Biochemist: The target is 7,8-dihydroneopterin aldolase, a bacterial enzyme, and the binder is an antibody Fv.
Target sequence: MHDKIHIKDLLLRTIIGINEEERRNRQDVLINIVLFADTRAAGASDAIEDAVNYRTITKRIIQLVENSSFFLVERLAAEIAAICLDDPRVTAADVRVEKPGALRFARSVGVEIHREREAL
Starting heavy chain (HC) and light chain (LC), each numbered sequentially: VH: QVQLQQSGAELVRPGTSVKVSCKASGYPSYLLVVEWIKQRPGQGLEWIGVIIRVWDKINYNEKFRVKATLTADKSSSTAYMQLSSLTSDDSAVYFCARFQFDYWGQGTLVTVSA VL: DIVMTQAAPSVPVTPGESVSISCRSSKSVSEGDDLVLLFWFLQRPGQSPQVLIYRGSLRESGVPDRFSGSGSGTAFTLRISRVEAEDVGVYYCMQDAEYPYTFGSGTRLEIK

This is the structural model for those sequences.
Amino acid sequence: MHDKIHIKDLLLRTIIGINEEERRNRQDVLINIVLFADTRAAGASDAIEDAVNYRTITKRIIQLVENSSFFLVERLAAEIAAICLDDPRVTAADVRVEKPGALRFARSVGVEIHREREAL
Amino acid sequence: QVQLQQSGAELVRPGTSVKVSCKASGYPSYLLVVEWIKQRPGQGLEWIGVIIRVWDKINYNEKFRVKATLTADKSSSTAYMQLSSLTSDDSAVYFCARFQFDYWGQGTLVTVSA
Amino acid sequence: DIVMTQAAPSVPVTPGESVSISCRSSKSVSEGDDLVLLFWFLQRPGQSPQVLIYRGSLRESGVPDRFSGSGSGTAFTLRISRVEAEDVGVYYCMQDAEYPYTFGSGTRLEIK
Repeated sequence: MHDKIHIKDLLLRTIIGINEEERRNRQDVLINIVLFADTRAAGASDAIEDAVNYRTITKRIIQLVENSSFFLVERLAAEIAAICLDDPRVTAADVRVEKPGALRFARSVGVEIHREREAL
Repeated sequence: QVQLQQSGAELVRPGTSVKVSCKASGYPSYLLVVEWIKQRPGQGLEWIGVIIRVWDKINYNEKFRVKATLTADKSSSTAYMQLSSLTSDDSAVYFCARFQFDYWGQGTLVTVSA
Repeated sequence: DIVMTQAAPSVPVTPGESVSISCRSSKSVSEGDDLVLLFWFLQRPGQSPQVLIYRGSLRESGVPDRFSGSGSGTAFTLRISRVEAEDVGVYYCMQDAEYPYTFGSGTRLEIK
């Protein structure tokens, strides 16, 4: 059983997409993350060193996203998930990346992925 | 293309209120983030506050918490700032800007005169 | 509130030369050396401010590469190489590390 840590509605801007206008201009991306981890040690100890460091994870995601220029939202989502899984306490991550207003008549278009830590 | 269109100049009397609008075209209304900035003649920039639709939050600079009221229209991508109990110190150009300040409105001149 | 200080109210420059504009904060506006929560703006006469640099060192779309930002912690620099006449205006730094967001007092770039 895995507890869930939510990073909700992280709003960033990046170069993303294949169209010429998208290559020249930053657009908003809306990111939602669920980190799967066992939080019992942190809950018992009240010690920060026992907790998933979601502040560090978020900082690395901001740096990745703002410094990137990927063509595909699938690639951006995969890179975000890789950052999440670099924390050894994180056993899986759900990552949703949306491009708001990118399609006429739709609120957004995006991808949601699930990635698990590979067994050794 | 994102554009921020502000309402026109206002000439108002002390003790009254004024409401400045900022319409964000080319921008989804549920993500509306509008920053408000004051600039008195020949002076620098002061941040008034921000209204953040995606998080349902409004944050004020405490200096302006009584003076300014920020609102937004859910359907039209329009944000508003109401300034109350106007004095000559409120005479300024007021700008709106969107999330991360990449687009700014043209500014609204408010002149408070007796 | 975090106080942003731009010690020089104006800087004269000869076209084609380089100039640096300094900004200091009363409190750290970065998380380590790698997440800097600082903007640089240019306000040309009669115009709205425009962003040049975000996150301390990243250029906004359409900003020429002769503009560069650097620094971390409490000390920041905007460098303008090969200054052109269109660079005339007032340069502001601003922190977004905590509310309220605060601007420096501005540095006017003047062609001599």
No experimental measurements lie behind any of this: the structures and the binding effects are all computational predictions. The starting design is our first template. Suppose someone swapped in HC Y30R + F99D, one change in CDR-H1 and one in CDR-H3. Would that be an upgrade for binding?

Structural biologist: No, a large predicted downgrade, so the template stays. In the template, HC Tyr30 rests against the target's Arg107, and HC Phe99 lies over the target's Leu11, Leu12 and Arg13. With both mutations, the model no longer settles on a trustworthy pose, so there are no new contacts to read. A likely reason is that arginine at 30 brings positive charge towards Arg107, while aspartate at 99 puts a charge where an aromatic ring met two leucines. The round can't say which change hurts more.

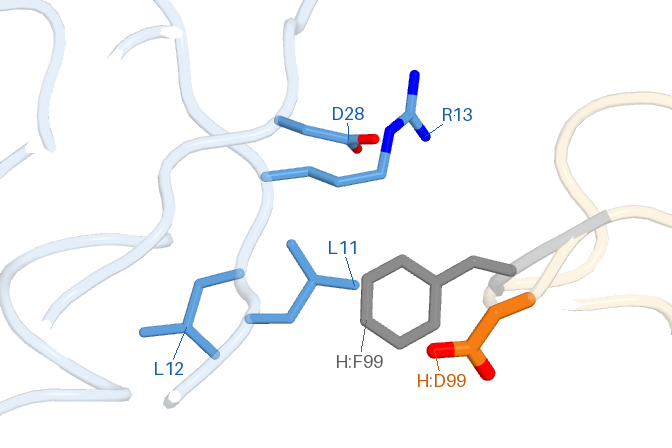
HC F99D, laid onto the earlier design's pose, near the target's Leu11, Leu12, Arg13 and Asp28; the old side chain is gray, the new one orange and the target's residues blue. Each close-up shows one of several predicted models, with close polar atoms joined by dashes; the description keeps to bonds found in a majority of the models.

Biochemist: Same template, then. If we introduced HC Y30E + F99E + D102Y, should we expect the binder to improve? HC Asp102 is also in CDR-H3.

Structural biologist: No, expect a steep decline; the template is kept. HC Asp102 starts with a salt bridge to the target's Arg13, alongside the Tyr30 and Phe99 contacts we just covered. Again the variant has no reliable modelled pose. Tyrosine at 102 can't replace aspartate's negative charge opposite Arg13, and glutamate at 99 is a poor match for the leucines. That is a plausible reading, but the three changes can't be separated.

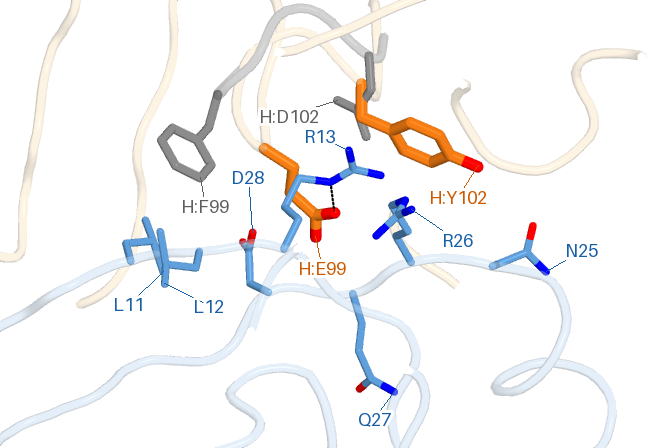
HC F99E and D102Y near the target's Leu11, Leu12, Arg13, Asn25, Arg26, Gln27 and Asp28.

Biochemist: Please excuse the basic question, but what does HC W55K, in CDR-H2, do to affinity for the target?

Structural biologist: It is predicted to reduce it, so the template holds. The side chain of HC Trp55 hydrogen-bonds to the backbone of the target's Asp9. Lysine makes only a glancing contact there, and neighbouring HC Val54 also loses its hold on Asp9. LC Leu35 picks up the target's Ile62, which evidently doesn't compensate. Lysine has the right charge for an aspartate, but no salt bridge appears in the model. The lost hydrogen bond probably matters more than the attraction on paper.

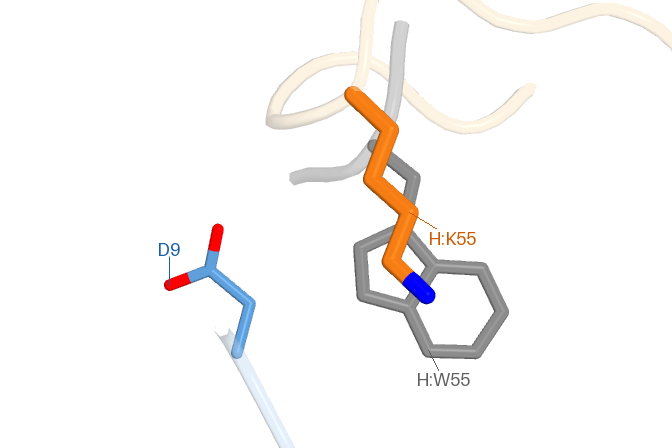
HC W55K near the target's Asp9.

Biochemist: With Trp55 still in place, will HC P28D, in CDR-H1, let the binder engage the target more strongly?

Structural biologist: No, less strongly, according to the predictions, and the template is unchanged. HC Pro28 only grazes the target's Pro100. Aspartate grazes Pro100, Gly101 and Arg107, without a salt bridge to that arginine. Nearby, HC Leu31 loses the target's Leu11 and HC Val54 loses Asp9, though HC Trp55 now lies against Asp9. My inference is that the new charge sits beside a proline and finds no firm partner to pay for it.

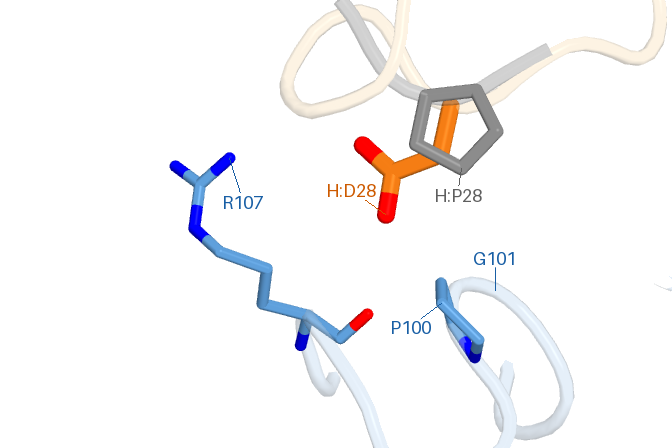
HC P28D near the target's Pro100, Gly101 and Arg107.

Biochemist: Hey, HC Y27W + L31Y, both in CDR-H1: good idea or bad idea for binding?

Structural biologist: Bad idea; computed binding drops sharply, and we stay with the template. HC Tyr27 does little, just brushing the target's Asp28. HC Leu31 does more, nestling against the target's Leu11 and Pro100. Both replacements are bulkier, and the model finds no dependable pose for the pair. Crowding is a reasonable suspicion, particularly at 31, where a compact greasy side chain already fits. Still, the mutations came together, so neither can be blamed alone.

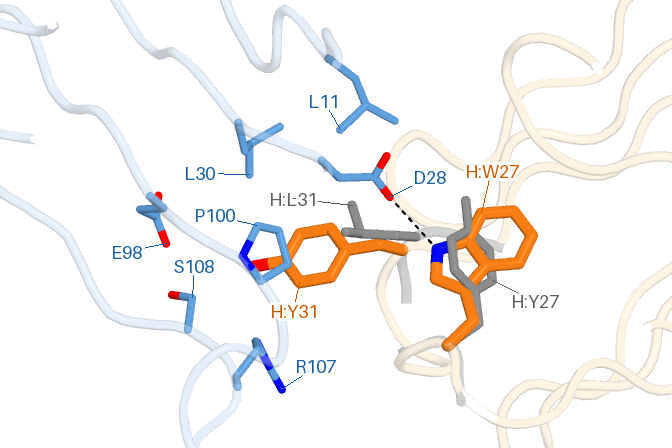
HC Y27W and L31Y near the target's Leu11, Asp28, Leu30, Glu98, Pro100, Arg107 and Ser108.

Biochemist: Now one mutation on each chain: HC Y30D + LC Y54E. LC Tyr54 is a framework residue next to CDR-L2. Is the effect on affinity positive, negative, or null?

Structural biologist: Negative, by prediction, so neither is carried forward. It's a useful surprise, because both new acids find partners. HC Asp30 forms a salt bridge with the target's Arg107, and LC Glu54 forms one with Arg13. In exchange, LC Tyr54 gives up its hydrogen bond and packing with the target's Arg26, and HC Leu31 loses Leu11. HC Asp102 also ends up near the target's Asp28, a like-charge clash. Gaining salt bridges apparently doesn't guarantee a better interface.

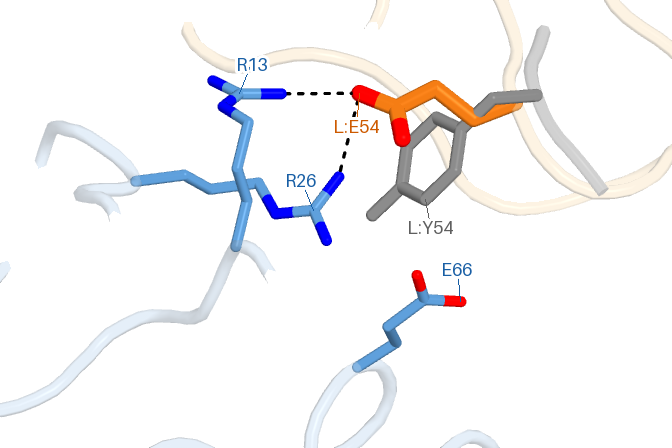
LC Y54E near the target's Arg13, Arg26 and Glu66.

Biochemist: Suppose someone swapped in LC R55Y, in CDR-L2. Would that be an upgrade for binding?

Structural biologist: No, a predicted downgrade; the template remains. LC Arg55 lies along the target's Glu66 and forms a salt bridge with it. Tyrosine keeps the packing and adds a hydrogen bond, but it has no positive charge to pair with the glutamate. Two CDR-L1 contacts go as well: LC Asp34's backbone hydrogen bond to the target's Gln63, and LC Leu35's packing against Lys59. The lost charge pairing is the simplest explanation.

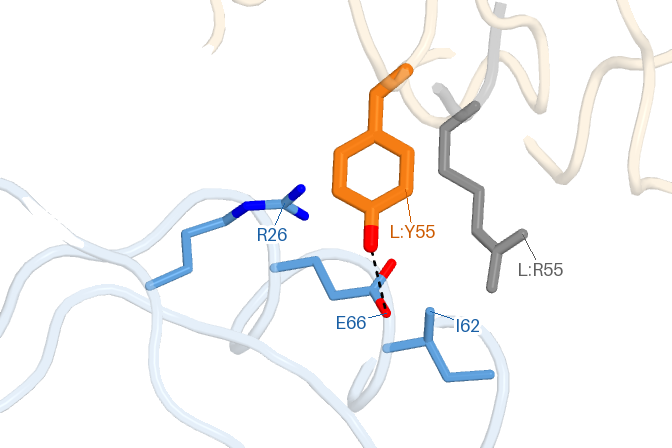
LC R55Y near the target's Arg26, Ile62 and Glu66.

Biochemist: If we introduced HC V54L with LC E31D + D34F, should we expect the binder to improve? That's one change in CDR-H2 and two in CDR-L1.

Structural biologist: Yes, improvement expected, and all three mutations enter the template. HC Leu54 keeps the target's Asp9 and reaches Leu11. LC Asp31 stays against the target's Lys59 and now forms a salt bridge with it. LC Asp34 had bonded to Gln63 through both side chain and backbone. Phenylalanine keeps the backbone bond and spreads over Thr56, Lys59, Arg60 and Gln63. A large ring probably uses that helix surface better than a short acid, but the gain belongs to the trio.

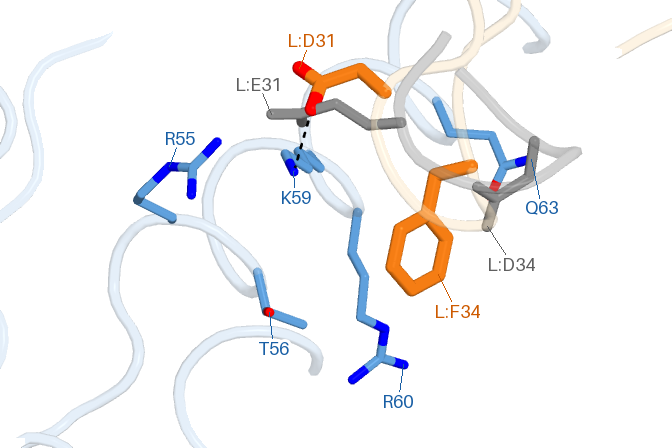
LC E31D and D34F near the target's Arg55, Thr56, Lys59, Arg60 and Gln63.

Biochemist: On this new template, please excuse another basic question: what does LC D31Q do to affinity for the target?

Structural biologist: It is expected to reduce it, so Asp31 stays. Glutamine still touches the target's Lys59, but the salt bridge is gone because the side chain is neutral. LC Phe34 loses its backbone hydrogen bond to the target's Gln63, and LC Glu60 loses a salt bridge with Arg13. HC Phe99 gains a backbone hydrogen bond to Arg13, with no overall benefit. As a single mutation, this is fairly clean evidence that a negative charge suits Lys59.

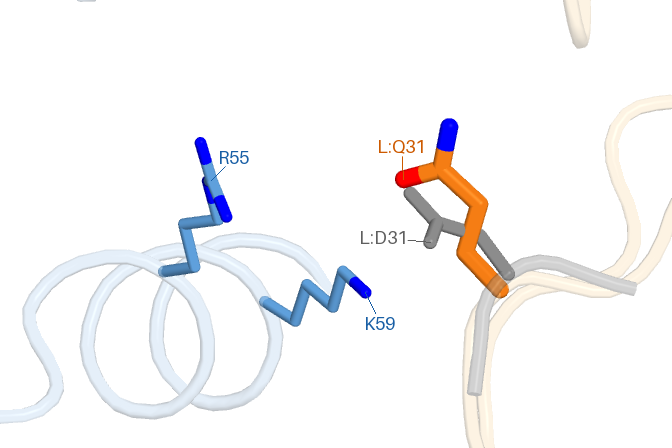
LC D31Q near the target's Arg55 and Lys59.

Biochemist: Will HC Y30M + LC L35N let the binder engage the target more strongly?

Structural biologist: No, less strongly, the predictions say, and the template is kept. HC Met30 has no lasting contact where Tyr30 met the target's Arg107. LC Leu35 was lying against Lys59 and Ile62, whereas asparagine only skims them and Gln63. HC Arg98 also loses its salt bridge with the target's Asp28. Asparagine is polar and a poor substitute for leucine beside Ile62, which may contribute, though the two changes can't be told apart.

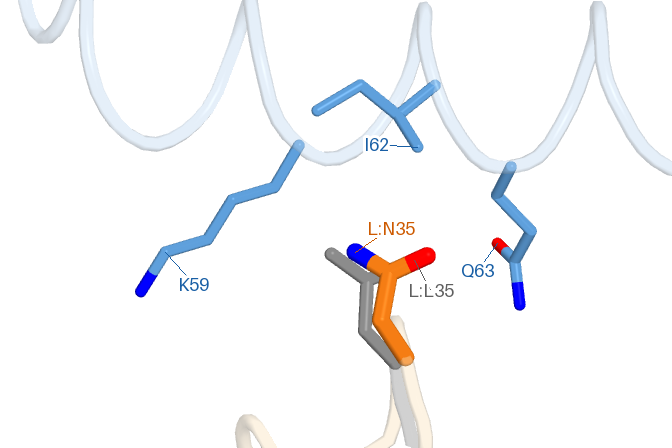
LC L35N near the target's Lys59, Ile62 and Gln63.

Biochemist: Back to CDR-H1. HC P28L: good idea or bad idea for binding?

Structural biologist: Neither, really. Predicted binding holds steady, and the template keeps its proline. In this template HC Pro28 sits firmly against the target's Pro100, and leucine does the same. HC Leu31 lets go of Leu11, but that has little visible effect on the outcome. Both side chains are nonpolar, which probably explains why they are interchangeable here.

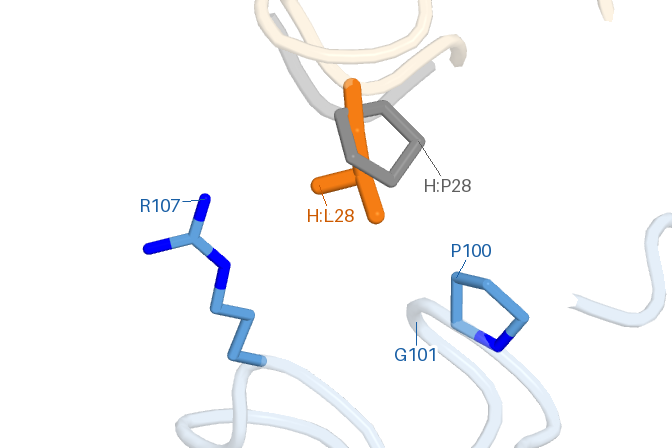
HC P28L near the target's Pro100, Gly101 and Arg107.

Biochemist: Is the effect of HC P28G + Y30T with LC D31E on affinity positive, negative, or null?

Structural biologist: Negative, as modelled, so the template stands. HC Gly28 merely grazes the target's Gly101, and HC Thr30 holds nothing steadily. LC Glu31 keeps Lys59 and adds a salt bridge with the target's Arg55, so the light-chain side looks healthy. On the heavy chain, Leu31 loses Leu11 and Pro100, although HC Leu32 takes up both. The smaller side chains at 28 and 30 probably cost contact, but the group can't be split.

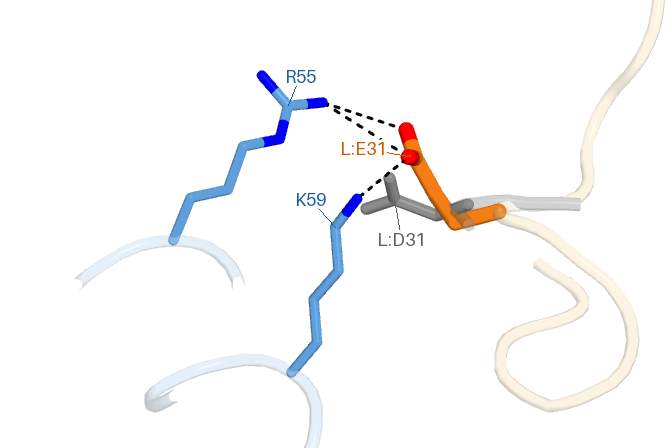
LC D31E near the target's Arg55 and Lys59.

Biochemist: Suppose someone swapped in HC Y27G + LC F34Y. Would that be an upgrade for binding?

Structural biologist: Yes, a predicted upgrade, and both join the template. The contacts don't really explain it. HC Tyr27 only brushed the target's Asp28, and glycine makes no steady contact. LC Tyr34 keeps everything Phe34 had: Thr56, Lys59, Arg60, Gln63 and the backbone hydrogen bond. HC Gln100 gains packing against Arg13, but HC Leu54 loses Leu11 and HC Asp102 moves close to Asp28. What we can say is that an aromatic ring at LC 34 is retained and little contact is given up at HC 27.

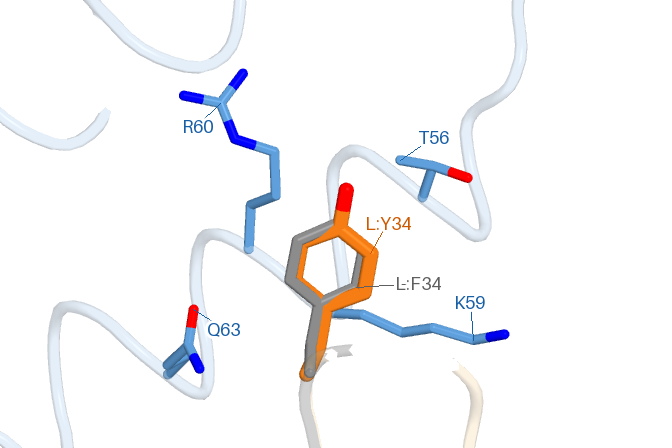
LC F34Y near the target's Thr56, Lys59, Arg60 and Gln63.

Biochemist: With those in the template, if we introduced HC P28G with LC Y34V + R55S, should we expect the binder to improve?

Structural biologist: No, expect a large decline; none of them is kept. LC Val34 touches only the target's Gln63, losing Thr56, Lys59, Arg60 and the backbone bond. LC Ser55 hydrogen-bonds to Glu66 but can't form arginine's salt bridge. HC Gly28 makes no steady contact, and HC Tyr30 and Leu31 lose theirs. Valine is much smaller than tyrosine, so lost coverage is a likely factor, shared among three changes.

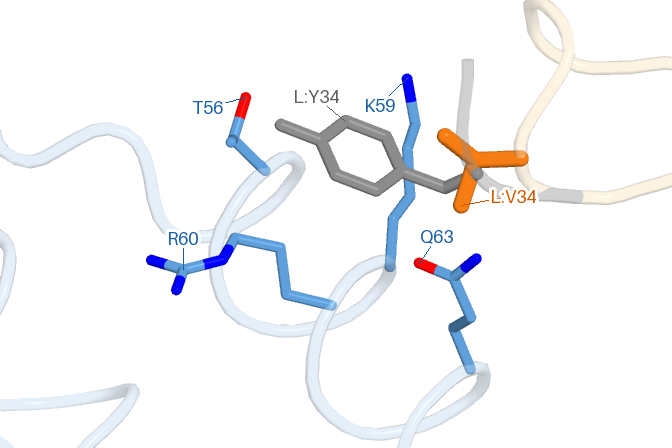
LC Y34V near the target's Thr56, Lys59, Arg60 and Gln63.

Biochemist: And LC Y54Q, at that framework position again: what does it do to affinity for the target?

Structural biologist: It raises it, by prediction, and the mutation is carried forward. LC Tyr54 hydrogen-bonded to and packed against the target's Arg26. Glutamine hydrogen-bonds to Arg13 instead, while LC Leu58 moves in against Arg26. HC Gln100 also trades its bond to Arg26 for one to Arg13. Perhaps a neutral polar side chain suits this arginine-rich patch without claiming Arg26 for itself. It's a single mutation, so the predicted gain is its own.

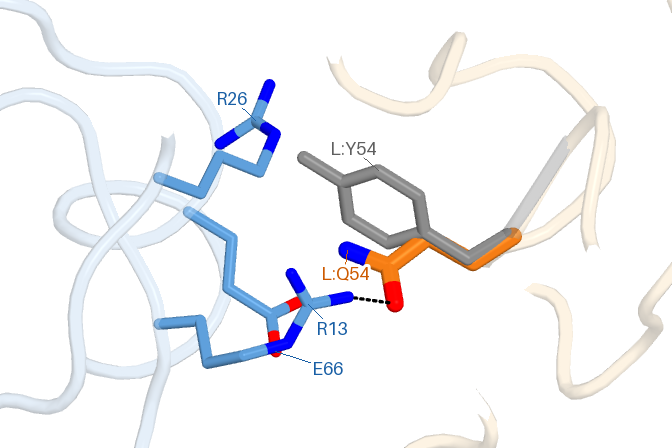
LC Y54Q near the target's Arg13, Arg26 and Glu66.

Biochemist: So which design is best overall, and what does this target want from a binder?

Structural biologist: The template after that last change is the best overall, and it is predicted to bind far better than the start. It carries HC Y27G + V54L and LC E31D + D34Y + Y54Q.
Final heavy and light chains: VH: QVQLQQSGAELVRPGTSVKVSCKASGGPSYLLVVEWIKQRPGQGLEWIGVIIRLWDKINYNEKFRVKATLTADKSSSTAYMQLSSLTSDDSAVYFCARFQFDYWGQGTLVTVSA VL: DIVMTQAAPSVPVTPGESVSISCRSSKSVSDGDYLVLLFWFLQRPGQSPQVLIQRGSLRESGVPDRFSGSGSGTAFTLRISRVEAEDVGVYYCMQDAEYPYTFGSGTRLEIK

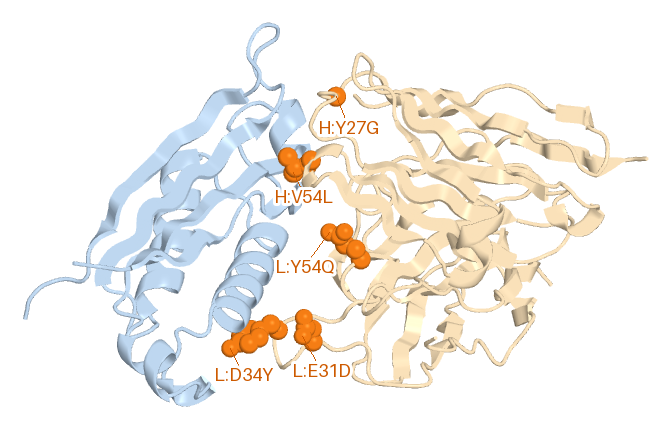
The whole final complex, with the target pale blue, the binder pale orange and the side chains that differ from the start shown as orange spheres.

The predictions favor charge pairs around a greasy, aromatic core. On the light chain, they favor aspartate at 31 for the target's Lys59, since neutral glutamine alone loses. They favor arginine at 55 for Glu66, since tyrosine alone loses. Position 34 favors a broad aromatic, and 35 a leucine, though those comparisons always involved companion changes. Glutamine at 54 beats tyrosine outright; glutamate there was tried only within a losing pair.

On the heavy chain, tryptophan at 55 is worth keeping for Asp9. Position 28 accepts proline or leucine, but not aspartate, and glycine appears only in losing groups. Tyrosine at 30, leucine at 31, phenylalanine at 99 and aspartate at 102 look best left alone, with less certainty because every change there came in company. Position 27 seems to tolerate glycine.

What to avoid, on these predictions, is an acid against Leu11 and Leu12, a neutral side chain where Lys59 or Glu66 wants a charge partner, and trading established contacts for a new salt bridge on the assumption that it will pay.